The target was the STAS domain of osmosensory protein A from Mycobacterium tuberculosis. The site was a largely helical surface with adjoining loops, and the binder was an antibody Fv.

Target sequence: AQIRAYLHHLATVVTIRGEIDAANVEQISEHVRRFSLGTNPMVLDLSELSHFSGAGISLLCILDEDCRAAGVQWALVASPAVVEQLGGRCDQGEHESMFPMARSVHKALHDL

Starting Fv: VH: EVTLKESGPALVKPTQTLTLTCTFSGFSLSTPYMNVGWIRQPPGKALEWLANINYNDNKYYNPSLKNRLTISKDTSKNQVVLTMTNMDPVDTATYYCARVTKFSIGVWGQGTMVTVSS VL: DIQMTQSPSSLSASVGDRVTITCLASEDIDMLLAWYQQKPGKAPKLLIYAAFALESGVPSRFSGSGSGTDYTLTISSLQPEDFATYYCQQKLFHIWTFGGGTKVEIK

Structure prediction before any mutation:
């Protein structure tokens, strides 16, 4: 997987391309967590992933916990494949998805 | 600091209804993602999940006990209440309340022992 | 429901030993697995979540690994305070299931 980060309007945008699966999710999580050490809001952009297995949900859990613990807002931009994996793991009756979602990086940056 | 404490009767007779209260501090049930759960452990046996109640009042129950369990909250008192009907000696256990995340149990109360016997 | 089969049910070990505890899930749980430590008379304590993420304040000699249905907790060099019972736990969907526990005793 390729991981890129940049600052835009005081938010850190982390983009992941390629694949996220059980073989690489731990290494990806280690890298992504380095960008969550600041106080800036964060956007995790998964819209260009070619593959996202259910194991990738563990990355989202870890990031959600890190941001909550730090008091940092964040948003997830997901492809349809990521949304499908999340739909299989959401419980019925949660008001929102399991994670704070945005339909695009542009919308996430506007709302943060 | 987050703390949780269980309270309720130490002894219950068979067929009676058990009511347990979890009183917590250091967070509010109104806060998003601040959820509370109940777990029990019979003496010398494994942990068993009972129920969760979420900040948005969604409730989830162990399917094997669903007909016997009711969970509710009183946000103004920082309390969560678990009710379990038709108690039996096999329900003798230490009962824990806990702050739960979406995927794990982060902070546990000290537990309260409930004995079910004549 | 997802069944969690934890092994061994007990083991004896000496201080300094490498200890490995396994959990087998009845189906793929997408690495949504936690490990807990429980000492006699105490509430459990979270060690690891998301299969490999260490909870704050947990010593680095603890590590978690695995994927799919097979998961492992490793203690790289057992310390006197590590003699306890260890539980795995999964949450897939809304149902939380614990393993049967592994008691780690002094040899």
């Amino acid at each position: 997987a390729q991981i890129r980060a940049y600052l835009h309007h005081l938010a850190t945008v982390v983009t992941i391309r390629g694949e996220i699966d059980a073989a690489n999710v731990e290494q990806i999580s280690e890298h992504v967590r380095r960008f969550s050490l600041g106080t800036n809001p964060m956007v995790l952009d998964l819209s260009e992933l070619s593959h996202f297995s259910g194991a990738g949900i563990s990355l989202l859990c870890i990031l959600d916990e890190d941001c909550r613990a730090a008091g940092v807002q964040w948003a997830l931009v997901a492809s349809p494949a990521v949304v499908e994996q999340l739909g299989g793991r959401c419980d019925q009756g949660e008001h929102e998805s399991m994670f704070p979602m945005a339909r695009s990086v542009h919308k996430a940056l506007h709302d943060l | 600091e987050v703390t949780l404490k269980e309270s309720g009767p130490a002894l219950v007779k068979p067929t009676q209804t058990l009511t347990l209260t979890c009183t917590f501090s250091g967070f509010s049930l109104s806060t998003p993602y601040m959820n509370v759960g109940w777990i029990r452990q019979p003496p010398g046996k494994a942990l068993e999940w009972l129920a969760n109640i979420n900040y948005n009042d969604n409730k989830y129950y162990n399917p094997s006990l669903k007909n016997r369990l009711t969970i509710s909250k009183d946000t103004s008192k920082n309390q969560v209440v678990l009710t379990m009907t038709n108690m039996d000696p096999v329900d003798t256990a230490t009962y824990y309340c806990a702050r739960v995340t979406k995927f794990s149990i982060g902070v546990w109360g000290q537990g309260t022992m409930v004995t079910v016997s004549s | 429901d997802i069944q969690m089969t934890q092994s061994p049910s007990s083991l004896s070990a000496s201080v300094g030993d490498r200890v490995t505890i396994t959990c087998l899930a009845s189906e793929d749980i997408d690495m949504l697995l936690a490990w807990y430590q429980q000492k006699p008379g105490k509430a459990p304590k979270l060690l690891i979540y998301a299969a490999f993420a260490l909870e704050s304040g947990v010593p680095s000699r603890f590590s978690g690994s695995g994927s799919g249905t097979d998961y492992t907790l490793t203690i790289s060099s057992l310390q006197p305070e590590d003699f306890a019972t260890y539980y795995c736990q999964q949450k897939l969907f809304h149902i939380w299931t614990f393993g049967g526990g592994t008691k780690v005793e002094i040899k």

All structures and effects on binding were computed, not measured. Numbering is sequential along each chain and follows no antibody scheme.

In the starting model, heavy F103 of CDR-H3 lay against target C61, M98 and F99, while light Y49, A50, F52 and A53 surrounded target I62. Light D30 formed a salt bridge with target R89, and heavy Y60 and light H94 hydrogen-bonded to target D91. Each trial was compared with the parent, the best design up to that point.

## Trial 1

Heavy Y33W + T101S + F103L with light L32F was expected to leave binding about the same. The pose shifted: heavy W33 reached target R68 and E96, heavy S101 hydrogen-bonded to target E65, and light F32 spread from target I57 onto S58 and C61. Heavy L103 traded target M98 and F99 for I62 and E65. Hydrogen bonds to target D91 and M98 disappeared, so gains and losses may have cancelled.

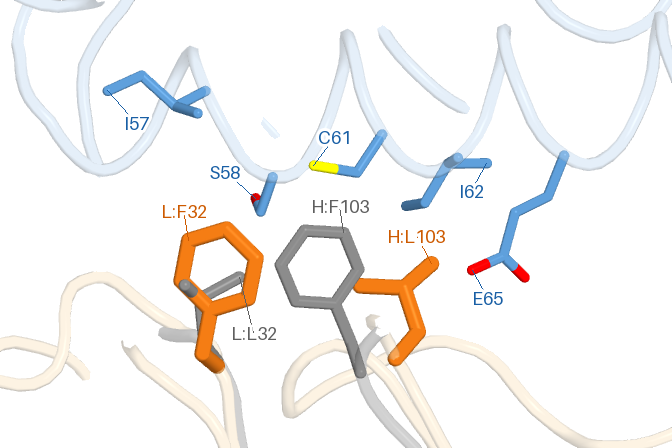
Heavy F103L and light L32F near target I57, S58, C61, I62 and E65, with the parent overlaid on the new pose (old side chains gray, new orange, target blue). Each close-up shows one of several predicted models, with close polar atoms joined by dashes; some don't hold up in repeat predictions, and the text doesn't count them.

## Trial 2

Heavy K102P, in CDR-H3, made little predicted difference. The lysine's salt bridge to target D64 and hydrogen bond to the M98 backbone were lost. Proline rested on target M98 and F99, as did heavy Y33, and this packing perhaps compensated.

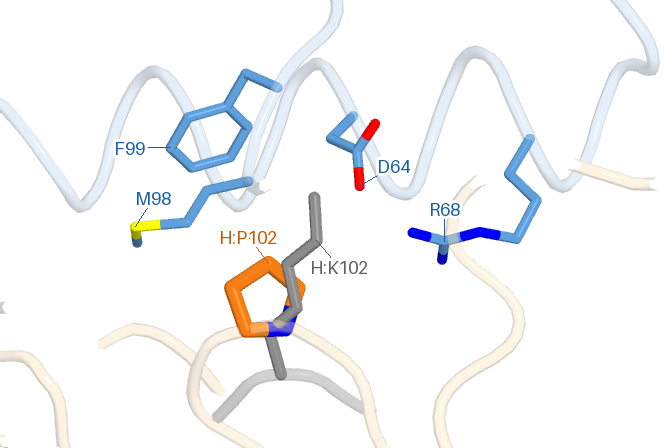
Heavy K102P beside target D64, R68, M98 and F99.

## Trial 3

In CDR-H1, heavy P32Q was expected to hurt. Neither residue consistently touched the target, so direct contacts did not explain this. Losing proline's rigidity may have acted indirectly, since heavy F103 left target F99 and light F93 left target G88, although CDR-H2 gained hydrogen bonds.

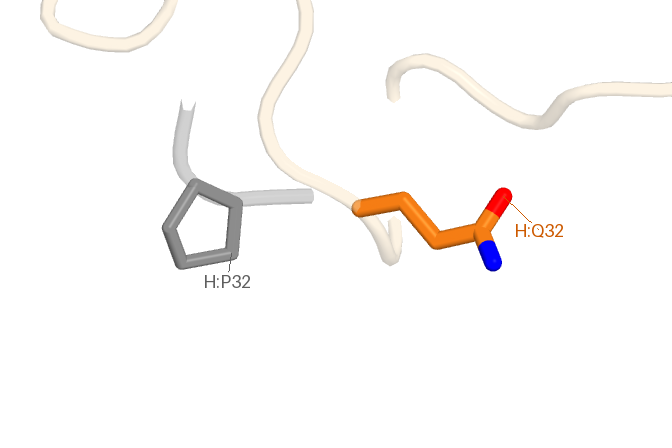
Heavy P32Q, with the parent overlaid on the new pose and no target residue close enough to draw.

## Trial 4

Heavy Y60S + K102P with light D30Y + H94G was expected to hurt badly. The Fv could not be placed reliably. The replaced side chains had supplied salt bridges to target D64 and R89 and two hydrogen bonds to D91, possibly too much polar anchoring to lose at once.

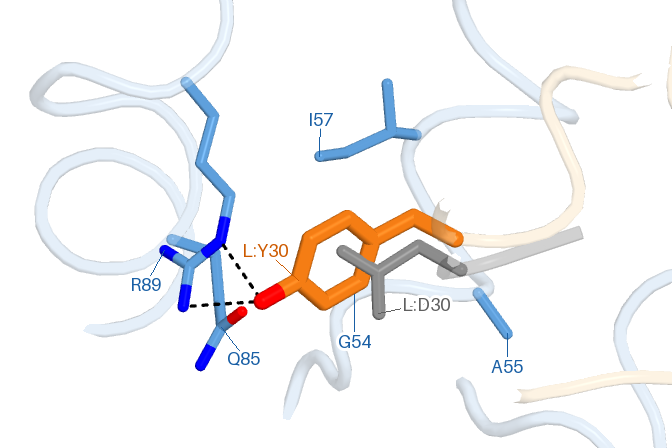
Light D30Y with target G54, A55, I57, Q85 and R89.

## Trial 5

Heavy M34E + Y60S with light E55R + F93R was expected to help greatly, and became the parent. In CDR-L2, light R55 formed a salt bridge with target E65 where glutamate had made no lasting contact. Heavy E34 just reached target R68, and neighbouring heavy Y33 settled onto target M98, F99 and P100.

Heavy S60 gave up the tyrosine's hold on target D91, and light R93 only brushed the target loop at G88 and R89, where phenylalanine had packed. Better charge matching was a plausible reason for the gain, but no single substitution could be credited.

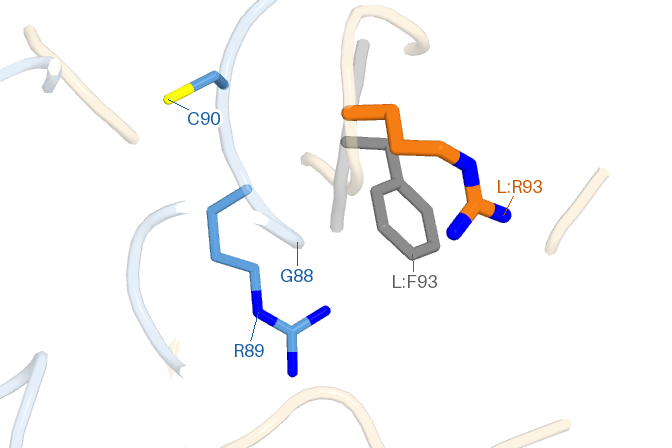
Light F93R beside target G88, R89 and C90.

## Trial 6

On this parent, heavy K102P was expected to help, and it was carried forward. The lysine had paired with target D64 but also sat near the like charge of target R68. Proline kept the packing on target M98 and F99, heavy E34 formed a salt bridge with target R68, and heavy F103 regained target F99. Removing the positive charge probably let the new ion pair form, an option absent in trial 2, when heavy residue 34 was methionine.

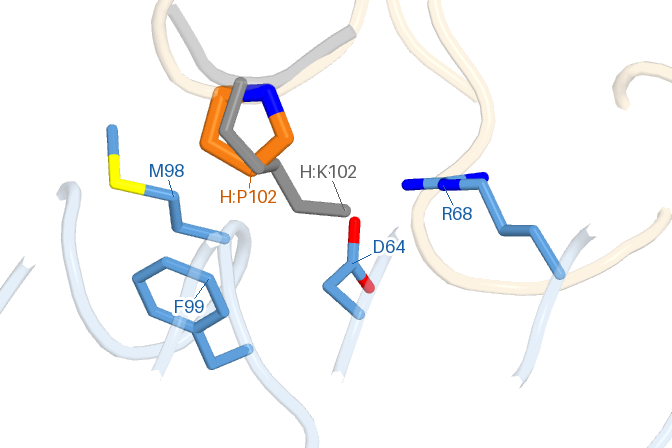
Heavy K102P among target D64, R68, M98 and F99.

## Trial 7

Light M31L, in CDR-L1, was expected to hurt slightly. Methionine had spanned target A22, V25 and A55, whereas leucine touched A55 and S58. The branched side chain apparently lacked the reach for target A22 and V25.

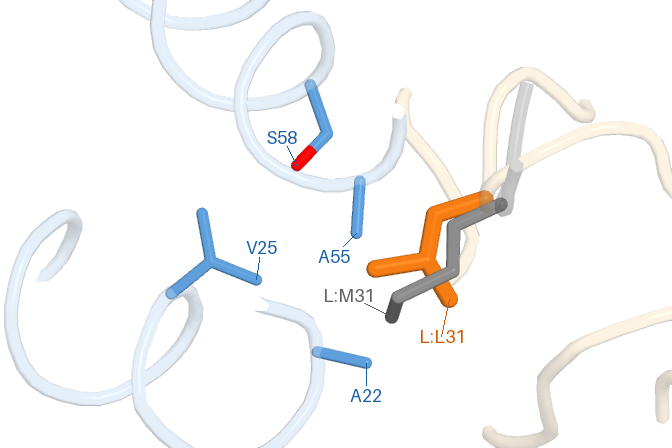
Light M31L with target A22, V25, A55 and S58.

## Trial 8

For heavy Y55W + D57G with light M31L + L92D, the prediction was essentially unchanged. Light L31 again lost target A22 and V25, but light D92 replaced packing on target R89 with a salt bridge. Heavy W55 added a hydrogen bond to the target S97 backbone, while heavy residue 57 stayed out of contact. The polar gains may have offset the leucine's small cost.

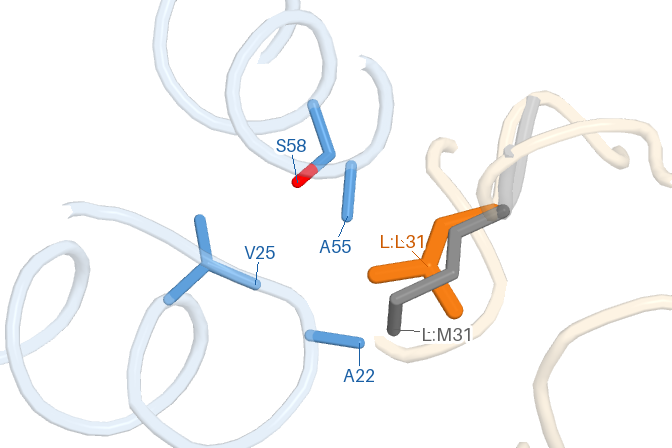
Light M31L near target A22, V25, A55 and S58.

## Trial 9

Light H94G, in CDR-L3, was expected neither to help nor to hurt. Histidine had packed against target D91 and hydrogen-bonded to it, while glycine only grazed target C90, D91 and E94. That bond seemed dispensable here, perhaps because water could satisfy the aspartate about as well.

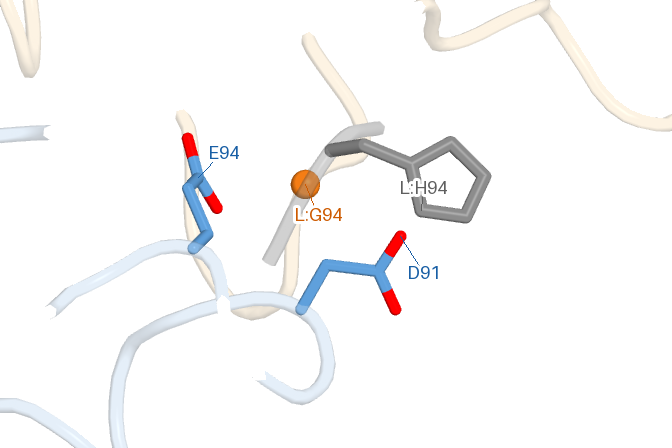
Light H94G beside target D91 and E94.

## Trial 10

Together, light L32Y + F52E + R55K + R93V were expected to hurt severely, and gave no dependable pose. In the parent, light L32 had touched target I57 and R89, light R55 target E65, and light R93 target R89 to D91. Light F52 had covered target V25, E26, S29, S58 and I62. Putting a carboxylate on that partly hydrophobic patch, beside target E26, was a reasonable suspect, though it was not tested alone.

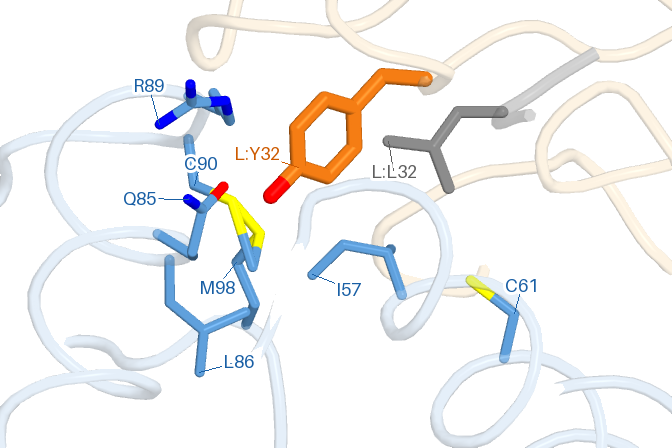
Light L32Y with target I57, C61, Q85, L86, R89, C90 and M98.

## Trial 11

Light K91R, in CDR-L3, was expected to hurt. The salt bridge to target E94 survived, but heavy F103 and light L32 lost target R89, and light R93 lost its packing on target C90. The bulkier guanidinium may have disturbed its neighbours despite conserving the charge.

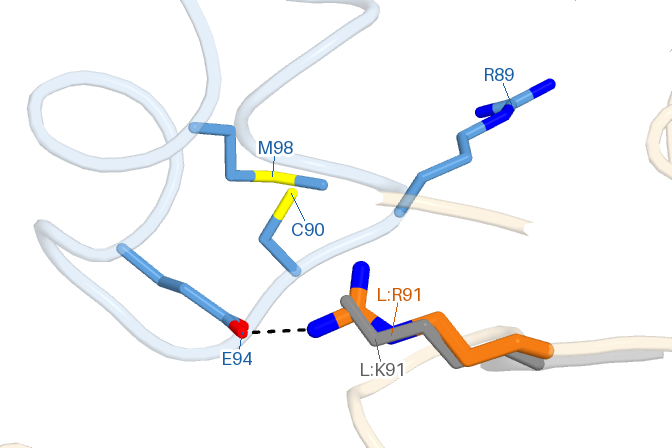
Light K91R near target R89, C90, E94 and M98.

## Trial 12

The combination light D30Y + M31L + H94G + I95V was expected to hurt. Light Y30 exchanged the salt bridge to target R89 for a hydrogen bond and packing, light L31 kept only target A55, and light G94 nearly let go of target D91. Light residue 95 remained out of contact. Several small losses may have added up.

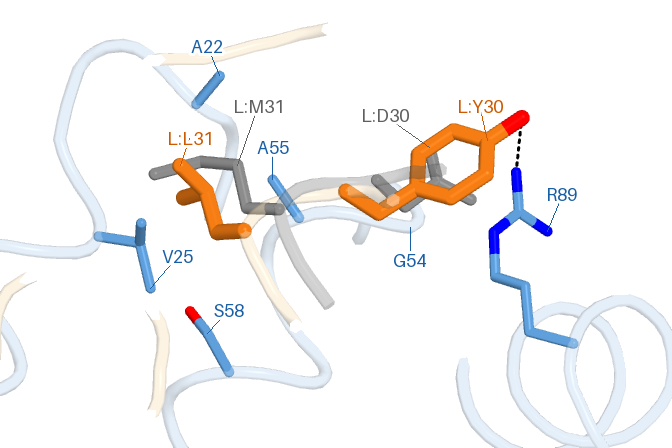
Light D30Y + M31L with target A22, V25, G54, A55, S58 and R89.

## Trial 13

Light A50Q, in CDR-L2, was expected to hurt greatly. Alanine's methyl group had sat against target S58, and with glutamine no trustworthy pose emerged. Most likely there was no room for a longer, polar side chain against this helix.

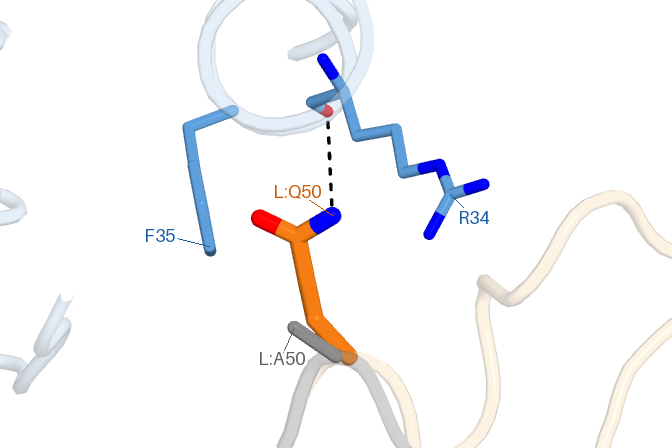
Light A50Q with target R34 and F35, the parent overlaid on the new pose.

## Trial 14

Heavy T101L, in CDR-H3, was expected to help, and gave the new parent. Threonine had only skimmed target E65 and R68. Leucine packed against target R68, and light R55 added packing to its salt bridge with target E65. Arginine has a long aliphatic stem, which a larger hydrophobic side chain could plausibly cover.

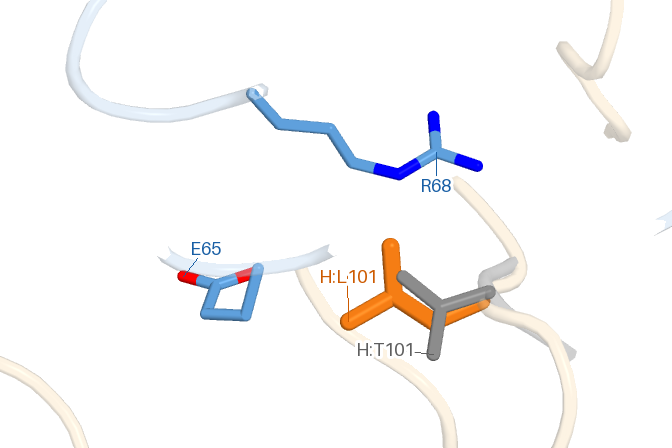
Heavy T101L beside target E65 and R68.

## Trial 15

Heavy S60Y with light D30G + L92R + R93G left predicted binding about where it was. Light G30 lost the salt bridge to target R89, light R92 brought a like charge beside it, and heavy Y60 scarcely reached target D91. Light G93 retained the backbone hydrogen bond to target R89, and new bonds from the light-chain backbone to target S58 and D91 may have made up the difference.

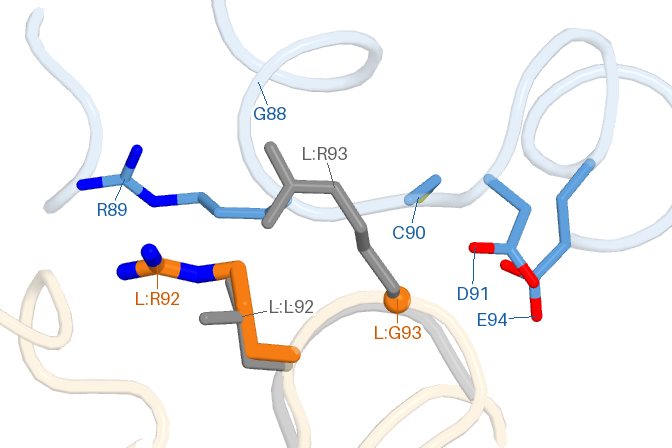
Light L92R + R93G with target G88, R89, C90, D91 and E94.

## Trial 16

From light D30Q, no real change was expected. Glutamine stayed against target G54 but lost R89, while light R93 gained contacts with target G88 and D91. As in trial 15, the salt bridge appeared replaceable.

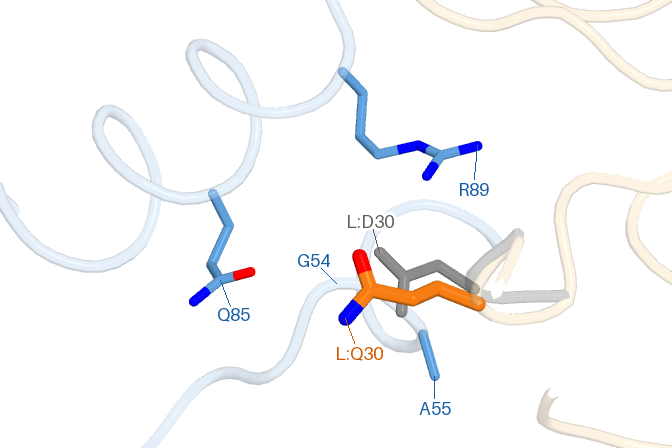
Light D30Q near target G54, A55, Q85 and R89.

## What the predictions favored

The best design came from trial 14 and was expected to bind far better than the start. It carried heavy M34E + Y60S + T101L + K102P and light E55R + F93R.

Final Fv: VH: EVTLKESGPALVKPTQTLTLTCTFSGFSLSTPYENVGWIRQPPGKALEWLANINYNDNKSYNPSLKNRLTISKDTSKNQVVLTMTNMDPVDTATYYCARVLPFSIGVWGQGTMVTVSS VL: DIQMTQSPSSLSASVGDRVTITCLASEDIDMLLAWYQQKPGKAPKLLIYAAFALRSGVPSRFSGSGSGTDYTLTISSLQPEDFATYYCQQKLRHIWTFGGGTKVEIK

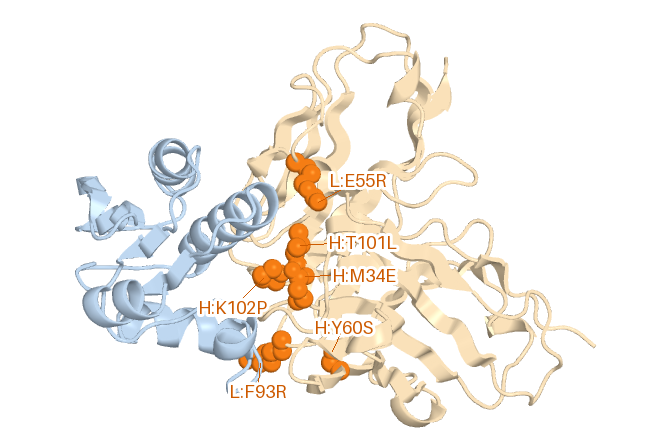
The final complex, with the target pale blue, the binder pale orange and side chains differing from the start as orange spheres.

The predictions favored a hydrophobic centre, with heavy Y33, P102 and F103 over target M98 and F99, and aromatic light Y49 and F52 around target I62. They preferred a small residue at light 50 and, slightly, methionine's reach at light 31. Around target R68 they favored an acid at heavy 34, leucine at heavy 101 and, with that acid present, proline over lysine at heavy 102. Light R55 and K91 supplied positive partners for target E65 and E94.

Light 30 and 94 each tolerated losing a polar contact, although both combinations that changed them together were expected to hurt. The predictions also argued against bulk at light 50, arginine at light 91, glutamine in place of heavy P32 and, less certainly, an acid in place of light F52.